A nanobody against a DUF1697 domain-containing protein

An arginine at the very end of the target chain marked one edge of the binding site. The target was a DUF1697 domain-containing protein, and beside that arginine its helices offered alanine and isoleucine side chains, bordered by an acidic loop.

Target sequence: MRFVAFLRNVNQGQRGQPTTDDIRGAFDDAGCRDIRTFQSNGTVLFDADDPASVVQVAEVAVAERSGHAREILWIPLGRLTEIAAIADADAPGLYEVTLHNNGIITADSGEIAEQARRRRCTVVASGDGWALVRNDVAQQGNATPLIEAATGARASSRGLPTVIRLIDRFAR

Starting nanobody: EVQLVESGGGLVQPGRSLTLSCAASGFPVSDDIMGWYRQAPGKQRELVAAIYDEVIVYADSVKGRFTISRDNAKNSIYLQMNSLRPEDTALYYCAALMLRTIKAYWGQGTQVTVSS

Predicted structure:
């Protein structure tokens, strides 16, 4: 099966950051196949039979190869495509897709709704380990701060336009 | 030029069925995210169902009652609506989100009214 990983806090090739080669090598060390990086933000496509196991190995390998530990969140590519289809087709630039460690998030809970309002965003949909977040203003990065503050879980987000470009290139 | 043309709307009684059709031209329906949206008076437009490749998504309110399908040979998508309820009353739109350009195209809409 094909998966997508979001490495947390990565700007590949910058000082103090994992390189593209560090990341590709780490996923290769973990036994992943057909490894592709996408952009410089730590987005990785890979094939595996047991993604939870190989991602744990890849986390260790990124730290060993690069000297910088990074959490890795992952989702099936098919699930990411489903999430992209939920957003309002007219306004993809308002949305972020967030991966996280905190099960299913209830968008109507009073605390999450209040924190989202303060951060000028809304949780539009969620499932196990993911959320679709709409910002009031396009190109904002409010989703990760919201999800981490509301849940205490580690999270990483990509703009929906990035996700759509990834689907266009790799989900055929 | 991209065009989407909906058909099949009408007035039906609660509990009955209706099939909507959307004929696309200017692009293959297999290439992009295709979907059905609806807008009731005074409400925001909402997703009903979407399809891309083998991936299908439904709004929670229609799961188990509505079925989206695609016919690549006719370059069309369909929405089979079973067990219709008054709250399904809306203007239904076909839409395409073009993956390459990240642009949306919309049909003009077809009215569905569920009423006794």
């Amino acid at each position: 099966m094909r998966f997508v990983a979001f490495l947390r806090n990565v700007n590949q090739g910058q000082r103090g950051q994992p390189t593209t080669d560090d990341i590709r090598g780490a996923f290769d060390d973990a036994g992943c196949r057909d490894i592709r990086t996408f952009q410089s933000n730590g987005t990785v496509l890979f094939d595996a039979d047991d993604p939870a196991s190989v991602v744990q190995v890849a986390e260790v390998a990124v730290a060993e190869r690069s000297g910088h530990a990074r959490e890795i969140l992952w989702i099936p590519l098919g699930r990411l495509t489903e999430i992209a289809a939920i957003a309002d087709a007219d306004a993809p630039g308002l949305y972020e897709v967030t991966l996280h460690n905190n099960g299913i998030i209830t968008a109507d809970s009073g605390e999450i709704a209040e924190q989202a309002r303060r951060r000028r965003c809304t949780v539009v949909a969620s499932g196990d380990g993911w959320a679709l977040v709409r910002n009031d203003v396009a190109q904002q990065g409010n989703a990760t701060p919201l999800i981490e503050a509301a849940t205490g879980a580690r999270a990483s987000s990509r703009g929906l336009p990035t996700v759509i470009r990834l689907i266009d290139r790799f989900a055929r | 030029e991209v065009q989407l043309v909906e058909s099949g709307g009408g007035l039906v009684q609660p509990g009955r069925s209706l099939t909507l059709s959307c004929a696309a031209s200017g692009f293959p329906v297999s290439d992009d995210i295709m979907g059905w949206y609806r807008q009731a008076p005074g409400k925001q437009r909402e997703l009903v169902a979407a399809i891309y490749d083998e991936v299908i998504v439904y709004a929670d309110s229609v799961k188990g009652r509505f079925t989206i399908s695609r016919d690549n040979a006719k370059n069309s998508i369909y929405l089979q609506m079973n067990s219709l309820r008054p709250e399904d009353t809306a203007l239904y739109y076909c839409a395409a989100l073009m993956l390459r350009t990240i642009k949306a195209y919309w049909g003009q809409g077809t009215q569905v009214t569920v009423s006794s």

In the starting complex, the binder's Asp31 met that arginine, Arg172, while hydrophobic side chains from its three CDR loops covered the helices. The framework took part too: Arg45 formed salt bridges with target Asp88 and Asp90, Trp106 hydrogen-bonded to target Asp90, Tyr37 bonded to the backbone of target Ala87, and Leu47 rested on target Ile86.

All structures and outcomes here came from prediction, with nothing measured in an assay. Each design changed the incumbent, meaning the best binder so far, and was compared with it.

The first design was Val55Leu+Leu99Val. Val55, in CDR2, had lain against target Thr81 and Glu82, and Leu99, in CDR3, against target Ile164 and Asp168. Predicted affinity fell sharply, and the nanobody could not be placed with confidence. Both changes kept hydrophobic character, so shape may have mattered at one or both positions.

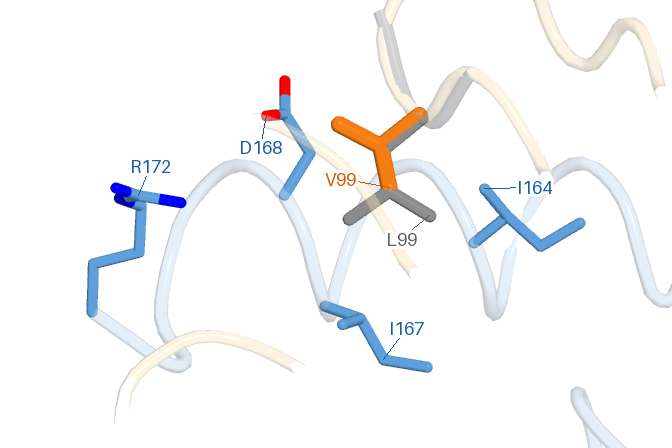
Leu99Val is shown with the old side chain in gray, the new one in orange, and target Ile164, Ile167, Asp168 and Arg172 in blue. The close-ups each come from a single predicted structure, whose polar contacts are dashed; the text counts only contacts that most of the models share.

Val55Pro+Leu99Ile altered the same contacts with the target's helices. Computed binding went far down, leaving no reliable pose. Proline could have distorted CDR2, while isoleucine, which branches closer to the backbone than leucine, might have fitted poorly against target Ile164.

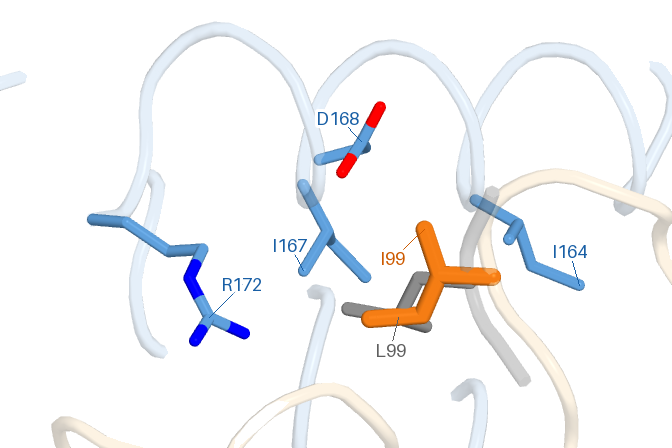
Leu99Ile is shown beside target Ile164, Ile167, Asp168 and Arg172.

Ile33His+Ala50Trp centred on target Ala85, which Ile33 in CDR1 had pressed against and Ala50 in CDR2 had only grazed. This was a much poorer predicted binder, with an uncertain placement. Histidine may have been too polar for the patch, or tryptophan too large for the space an alanine had occupied.

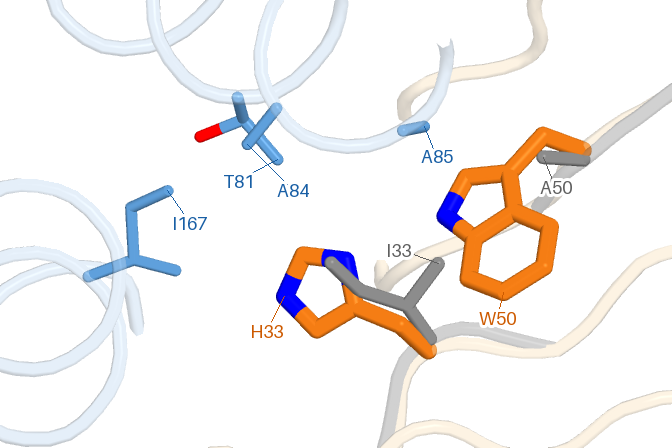
Ile33His+Ala50Trp is overlaid on the incumbent's pose, near target Thr81, Ala84, Ala85 and Ile167.

Asp31Trp+Leu99Lys replaced the CDR1 aspartate, which had a salt bridge and a backbone hydrogen bond with target Arg172, and the leucine on target Ile164 and Asp168. The pair was predicted to be very harmful, and no dependable complex emerged. Tryptophan could not keep the salt bridge, and lysine probably made a poor cover for an isoleucine, even with an aspartate nearby.

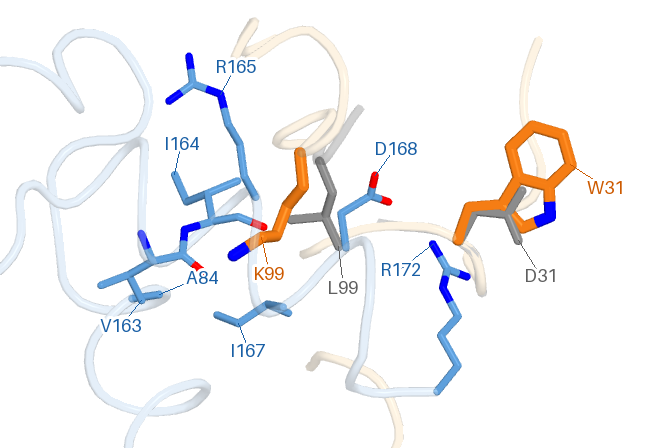
Asp31Trp+Leu99Lys is overlaid on the incumbent's pose, with target residues including Ile164, Asp168 and Arg172.

Next came Tyr52Asp+Arg100Tyr. The CDR2 tyrosine had leaned on target Thr81 and Ile167, whereas the CDR3 arginine had just brushed target Asp168. The modelled interface deteriorated severely and gave no trustworthy contacts. Trading a ring for a short carboxylate probably cost nonpolar packing, and removing the arginine may have weakened attraction to this acidic surface.

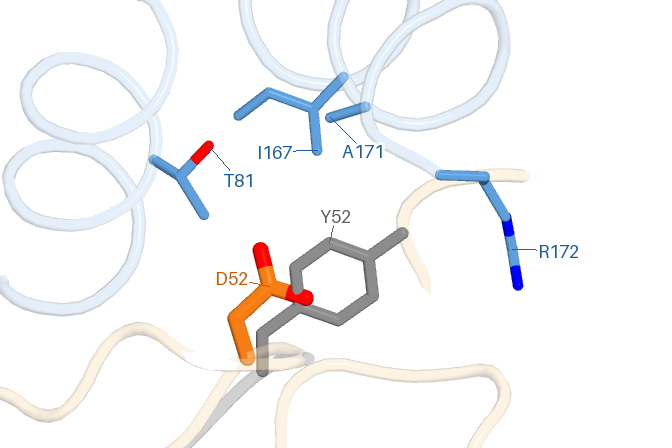
Tyr52Asp is overlaid on the incumbent's pose, beside target Thr81, Ile167, Ala171 and Arg172.

Asp31Arg+Leu99Tyr again changed the partner of target Arg172 and the leucine over target Ile164 and Asp168. Predicted affinity dropped steeply, and the pose was unresolved. Repulsion between the arginines was a plausible cause, as was crowding by the tyrosine ring.

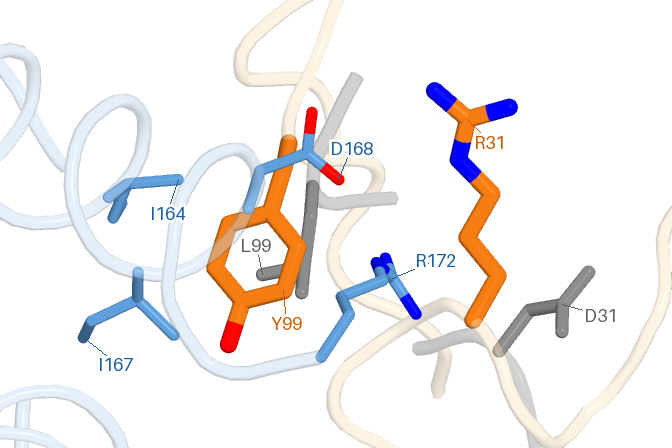
Asp31Arg+Leu99Tyr is shown with target Ile164, Ile167, Asp168 and Arg172.

Val55Asn+Leu99Ile exchanged the valine on target Thr81 and Glu82 along with that same leucine. The result was a far poorer predicted binder with no convincing placement. Isoleucine at 99 had now fared badly with different partners, which cast suspicion on it, although the polar asparagine could also have spoiled the packing.

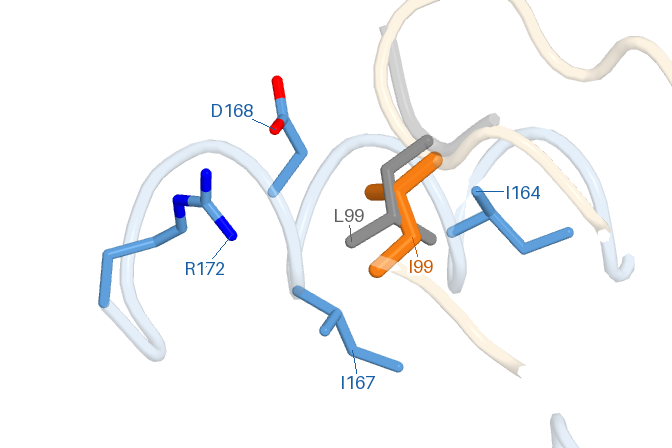
Leu99Ile is drawn among target Ile164, Ile167, Asp168 and Arg172.

In Asp32Glu+Tyr52Phe, the CDR1 aspartate had made no lasting contact, and the tyrosine had covered target Thr81 and Ile167. Computed binding went up, and this design became the incumbent. Phe52 kept the tyrosine's contacts, and Glu32 just reached target Arg172. A ring without a hydroxyl may have suited this largely nonpolar spot, or the longer acid may have added some electrostatic attraction; their contributions could not be separated.

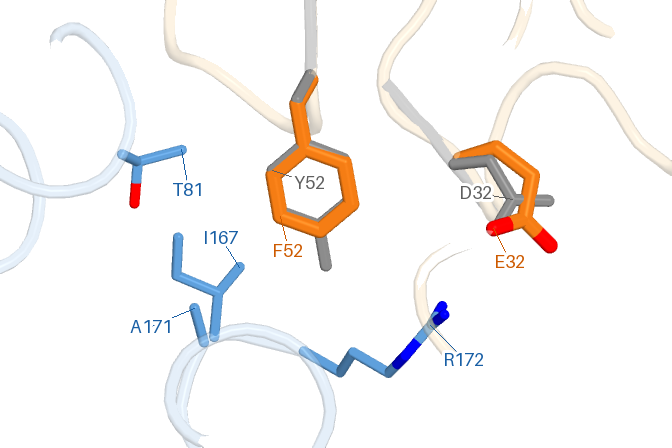
Asp32Glu+Tyr52Phe is shown with target Thr81, Ile167, Ala171 and Arg172.

Glu32Tyr+Arg100Ser replaced charged residues that lightly touched target Arg172 and Asp168, respectively. Predicted affinity fell a long way. Tyr32 found no steady partner and Ser100 still skimmed target Asp168. Elsewhere, the binder regained the Asp31 salt bridge to target Arg172 and the packing of Leu97 on target Ile164, both present at the start. The contacts therefore did not explain the loss, though longer-range charge effects might have contributed.

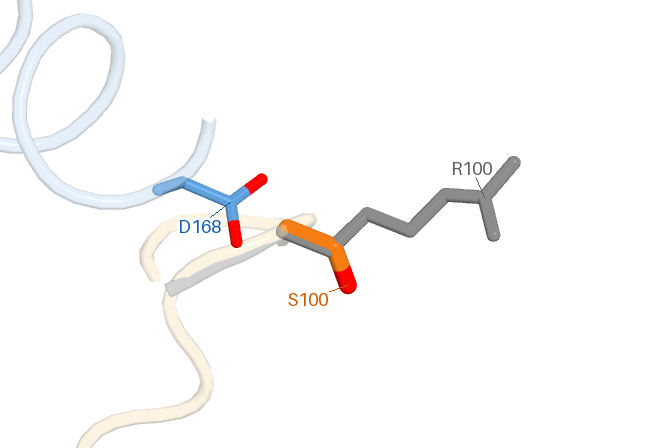
Arg100Ser is shown next to target Asp168.

Ala50Arg+Phe52Thr changed CDR2 where it grazed target Ala85 and lay over target Thr81 and Ile167. The modelled interface deteriorated greatly, with no secure pose. As with aspartate earlier, a small side chain at 52 probably left the patch uncovered, and a long, charged arginine may have been hard to accommodate at 50.

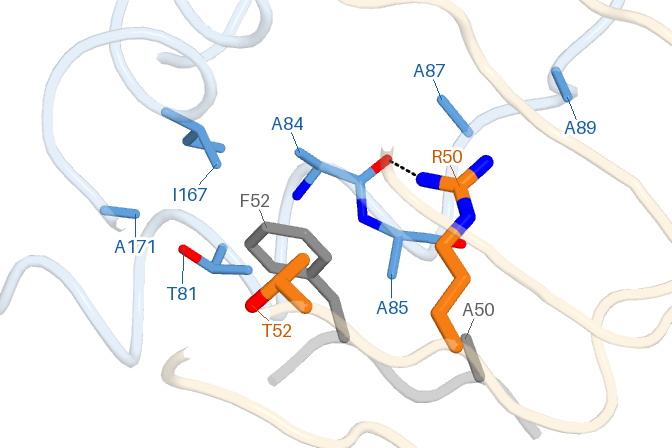
Ala50Arg+Phe52Thr is shown with target residues including Thr81, Ala85 and Ile167.

Pro28Ile+Ile33Phe lay wholly in CDR1, where the proline had no persistent contact and the isoleucine sat on target Ala85. This was a much better predicted binder and became the incumbent, carrying Glu32 and Phe52 with it. Phe33 packed against target Thr81, Ala84 and Ile167, spanning both helices. The binder's Val57 picked up target Ala85, and its Tyr37 gained a hydrogen bond to the backbone of target Ala89. The broad ring probably filled space above the small alanine that isoleucine had left open. Ile28 made no steady contact, but an effect on loop shape could not be excluded.

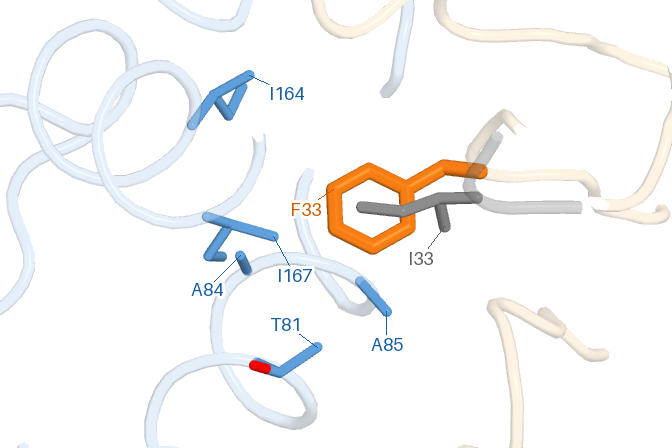
Ile33Phe is shown among target Thr81, Ala84, Ala85, Ile164 and Ile167.

Val55Trp+Leu99Asn revisited the valine against target Thr81 and Glu82 and the leucine against target Ile164 and Asp168. Computed binding went down heavily, and the nanobody's position was uncertain. Tryptophan may have crowded its helix, while asparagine would have put a polar amide where a hydrophobic tip had been.

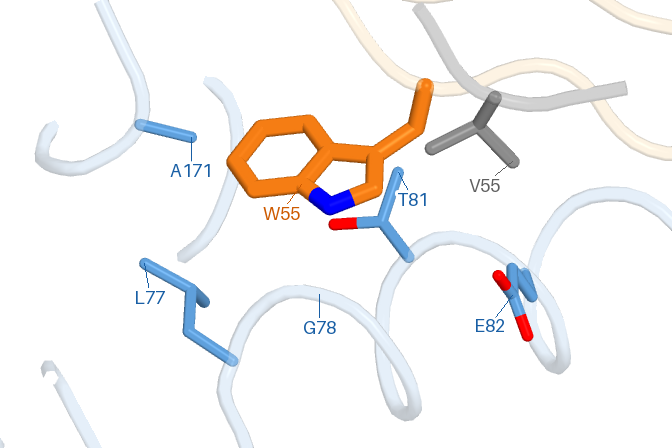
Val55Trp is shown near target Leu77, Gly78, Thr81, Glu82 and Ala171.

Leu97Trp+Leu99Glu changed the CDR3 leucines, the former only glancing off target Ala89 and Ile164, the latter seated on target Ile164 and Asp168. The combination was predicted to be strongly harmful and yielded no reliable complex. Glutamate could have been repelled by target Asp168, and tryptophan may have lacked room.

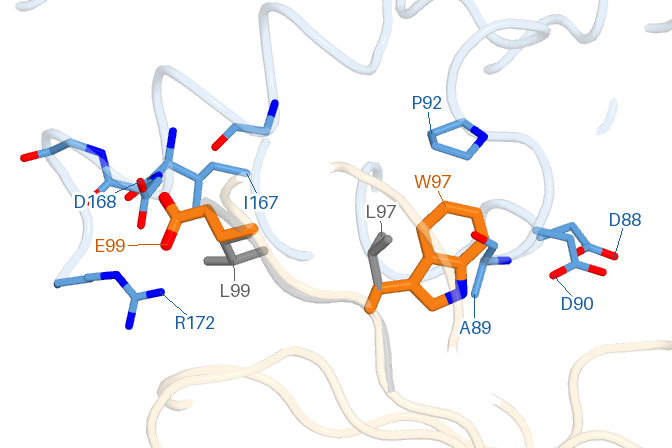
Leu97Trp+Leu99Glu is overlaid on the incumbent's pose, with target residues including Ala89, Ile164 and Asp168.

Val55Thr+Leu99Tyr put hydroxyl-bearing side chains where valine had met target Thr81 and Glu82 and leucine had met target Ile164 and Asp168. Predicted affinity fell markedly, again without a credible pose. Threonine nearly matches valine in shape, so its polarity or the bulk of the tyrosine seemed the likelier explanations.

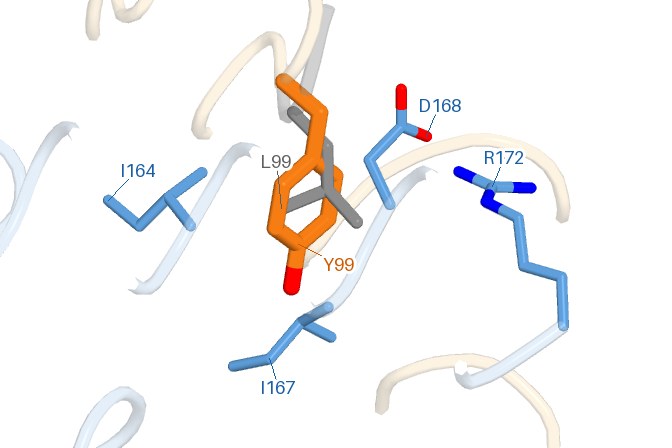
Leu99Tyr is shown beside target Ile164, Ile167, Asp168 and Arg172.

Glu32Tyr+Ile102Ala replaced the glutamate at the fringe of target Arg172 and a CDR3 isoleucine nestled among target Pro92, Pro161, Ile164 and Arg165. The modelled interface deteriorated badly, and new contacts could not be assigned. Alanine probably left that hollow unfilled, but Glu32Tyr had appeared in an earlier large loss and may have shared the blame.

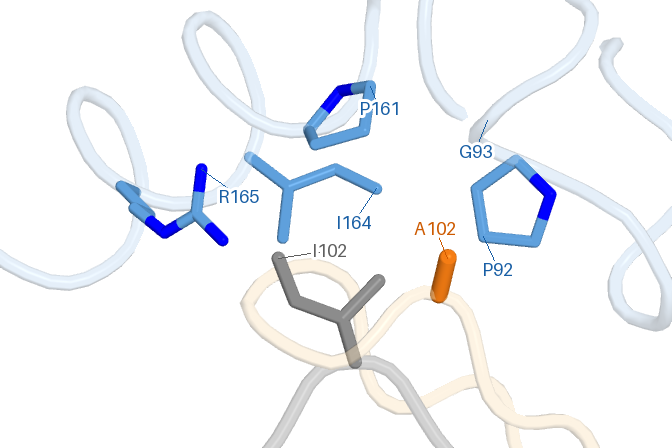
Ile102Ala is overlaid on the incumbent's pose, among target Pro92, Gly93, Pro161, Ile164 and Arg165.

Phe33Ile+Arg100Ser exchanged the ring on target Thr81, Ala84 and Ile167 and the arginine at the edge of target Asp168. Computed binding went down by a wide margin. Ile33 returned to target Ala85, the binder's Val57 lost its contact there, and Ser100 stayed in slight contact with target Asp168. This fitted the idea that the ring mattered, although Arg100Ser had also accompanied a large loss before.

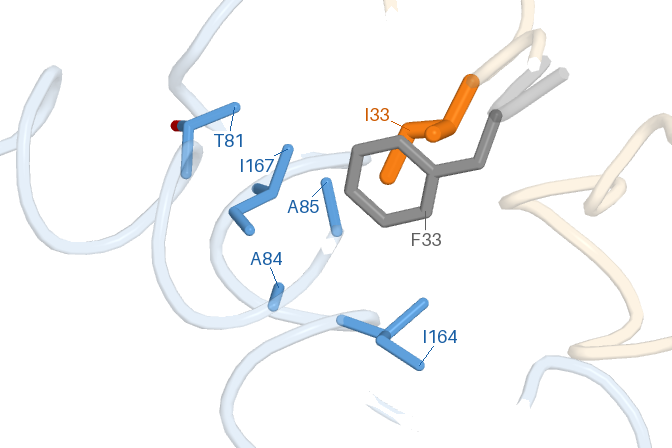
Phe33Ile is shown with target Thr81, Ala84, Ala85, Ile164 and Ile167.

Val57Trp+Arg100Tyr changed the CDR2 valine lying on target Glu82 and Ala85, together with the arginine near target Asp168. It was a far poorer predicted binder, and its placement was unreliable. Tryptophan may have been too large to lie against the helix. Every design lacking Arg100 had also done badly, hinting that its charge mattered more than its slight contact suggested.

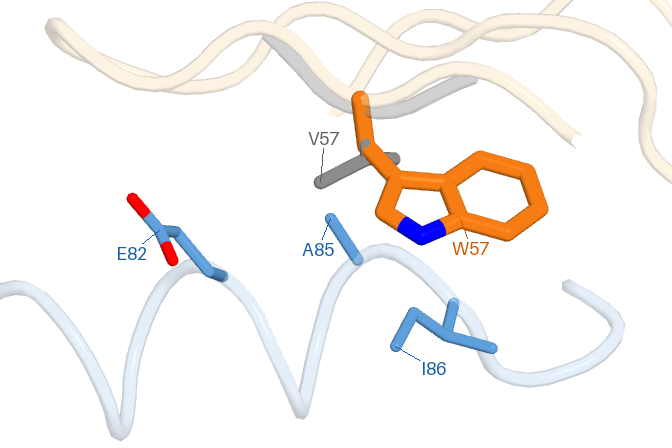
Val57Trp is overlaid on the incumbent's pose, beside target Glu82, Ala85 and Ile86.

The best design overall was Pro28Ile+Asp32Glu+Ile33Phe+Tyr52Phe, a far better predicted binder than the start, with a confidently modelled interface.

Final nanobody: EVQLVESGGGLVQPGRSLTLSCAASGFIVSDEFMGWYRQAPGKQRELVAAIFDEVIVYADSVKGRFTISRDNAKNSIYLQMNSLRPEDTALYYCAALMLRTIKAYWGQGTQVTVSS

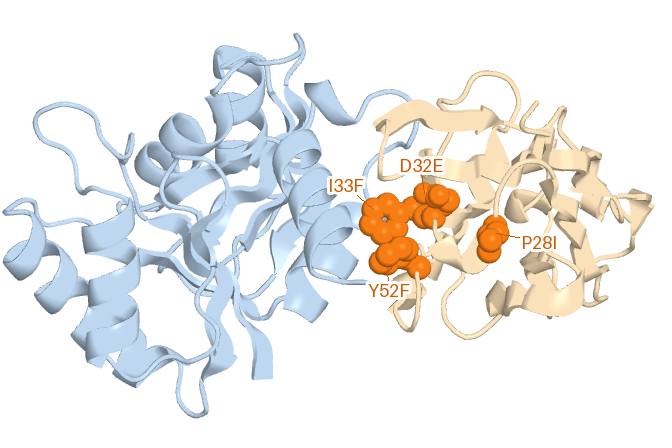
The final complex is shown with the target in pale blue, the binder in pale orange, and the side chains that differ from the start as orange spheres.

Against this target, the predictions favored a close-fitting hydrophobic centre with complementary charges around it. At the centre were phenylalanines at binder positions 33 and 52, both over target Thr81 and Ile167. Compact valines at 55 and 57 followed the target helix from Thr81 to Ala85, while the binder's Leu99 and Ile102 covered target Ile164 and its neighbours. Around them, the favored binder had acids at 31 and 32 near target Arg172 and kept Arg100 near target Asp168. Its Tyr37, Arg45, Leu47, Ala104 and Trp106 engaged the target from Ile86 to Asp90, but were never varied.

The predictions disfavored designs with bulky residues at binder positions 50, 57 or 97, small ones at 52 or 102, or loss of the favored charge at 31, 32 or 100. They also disfavored every design that replaced Leu99, with or without Val55, even conservatively. Because the changes always came in pairs, each preference for a single position remained an inference.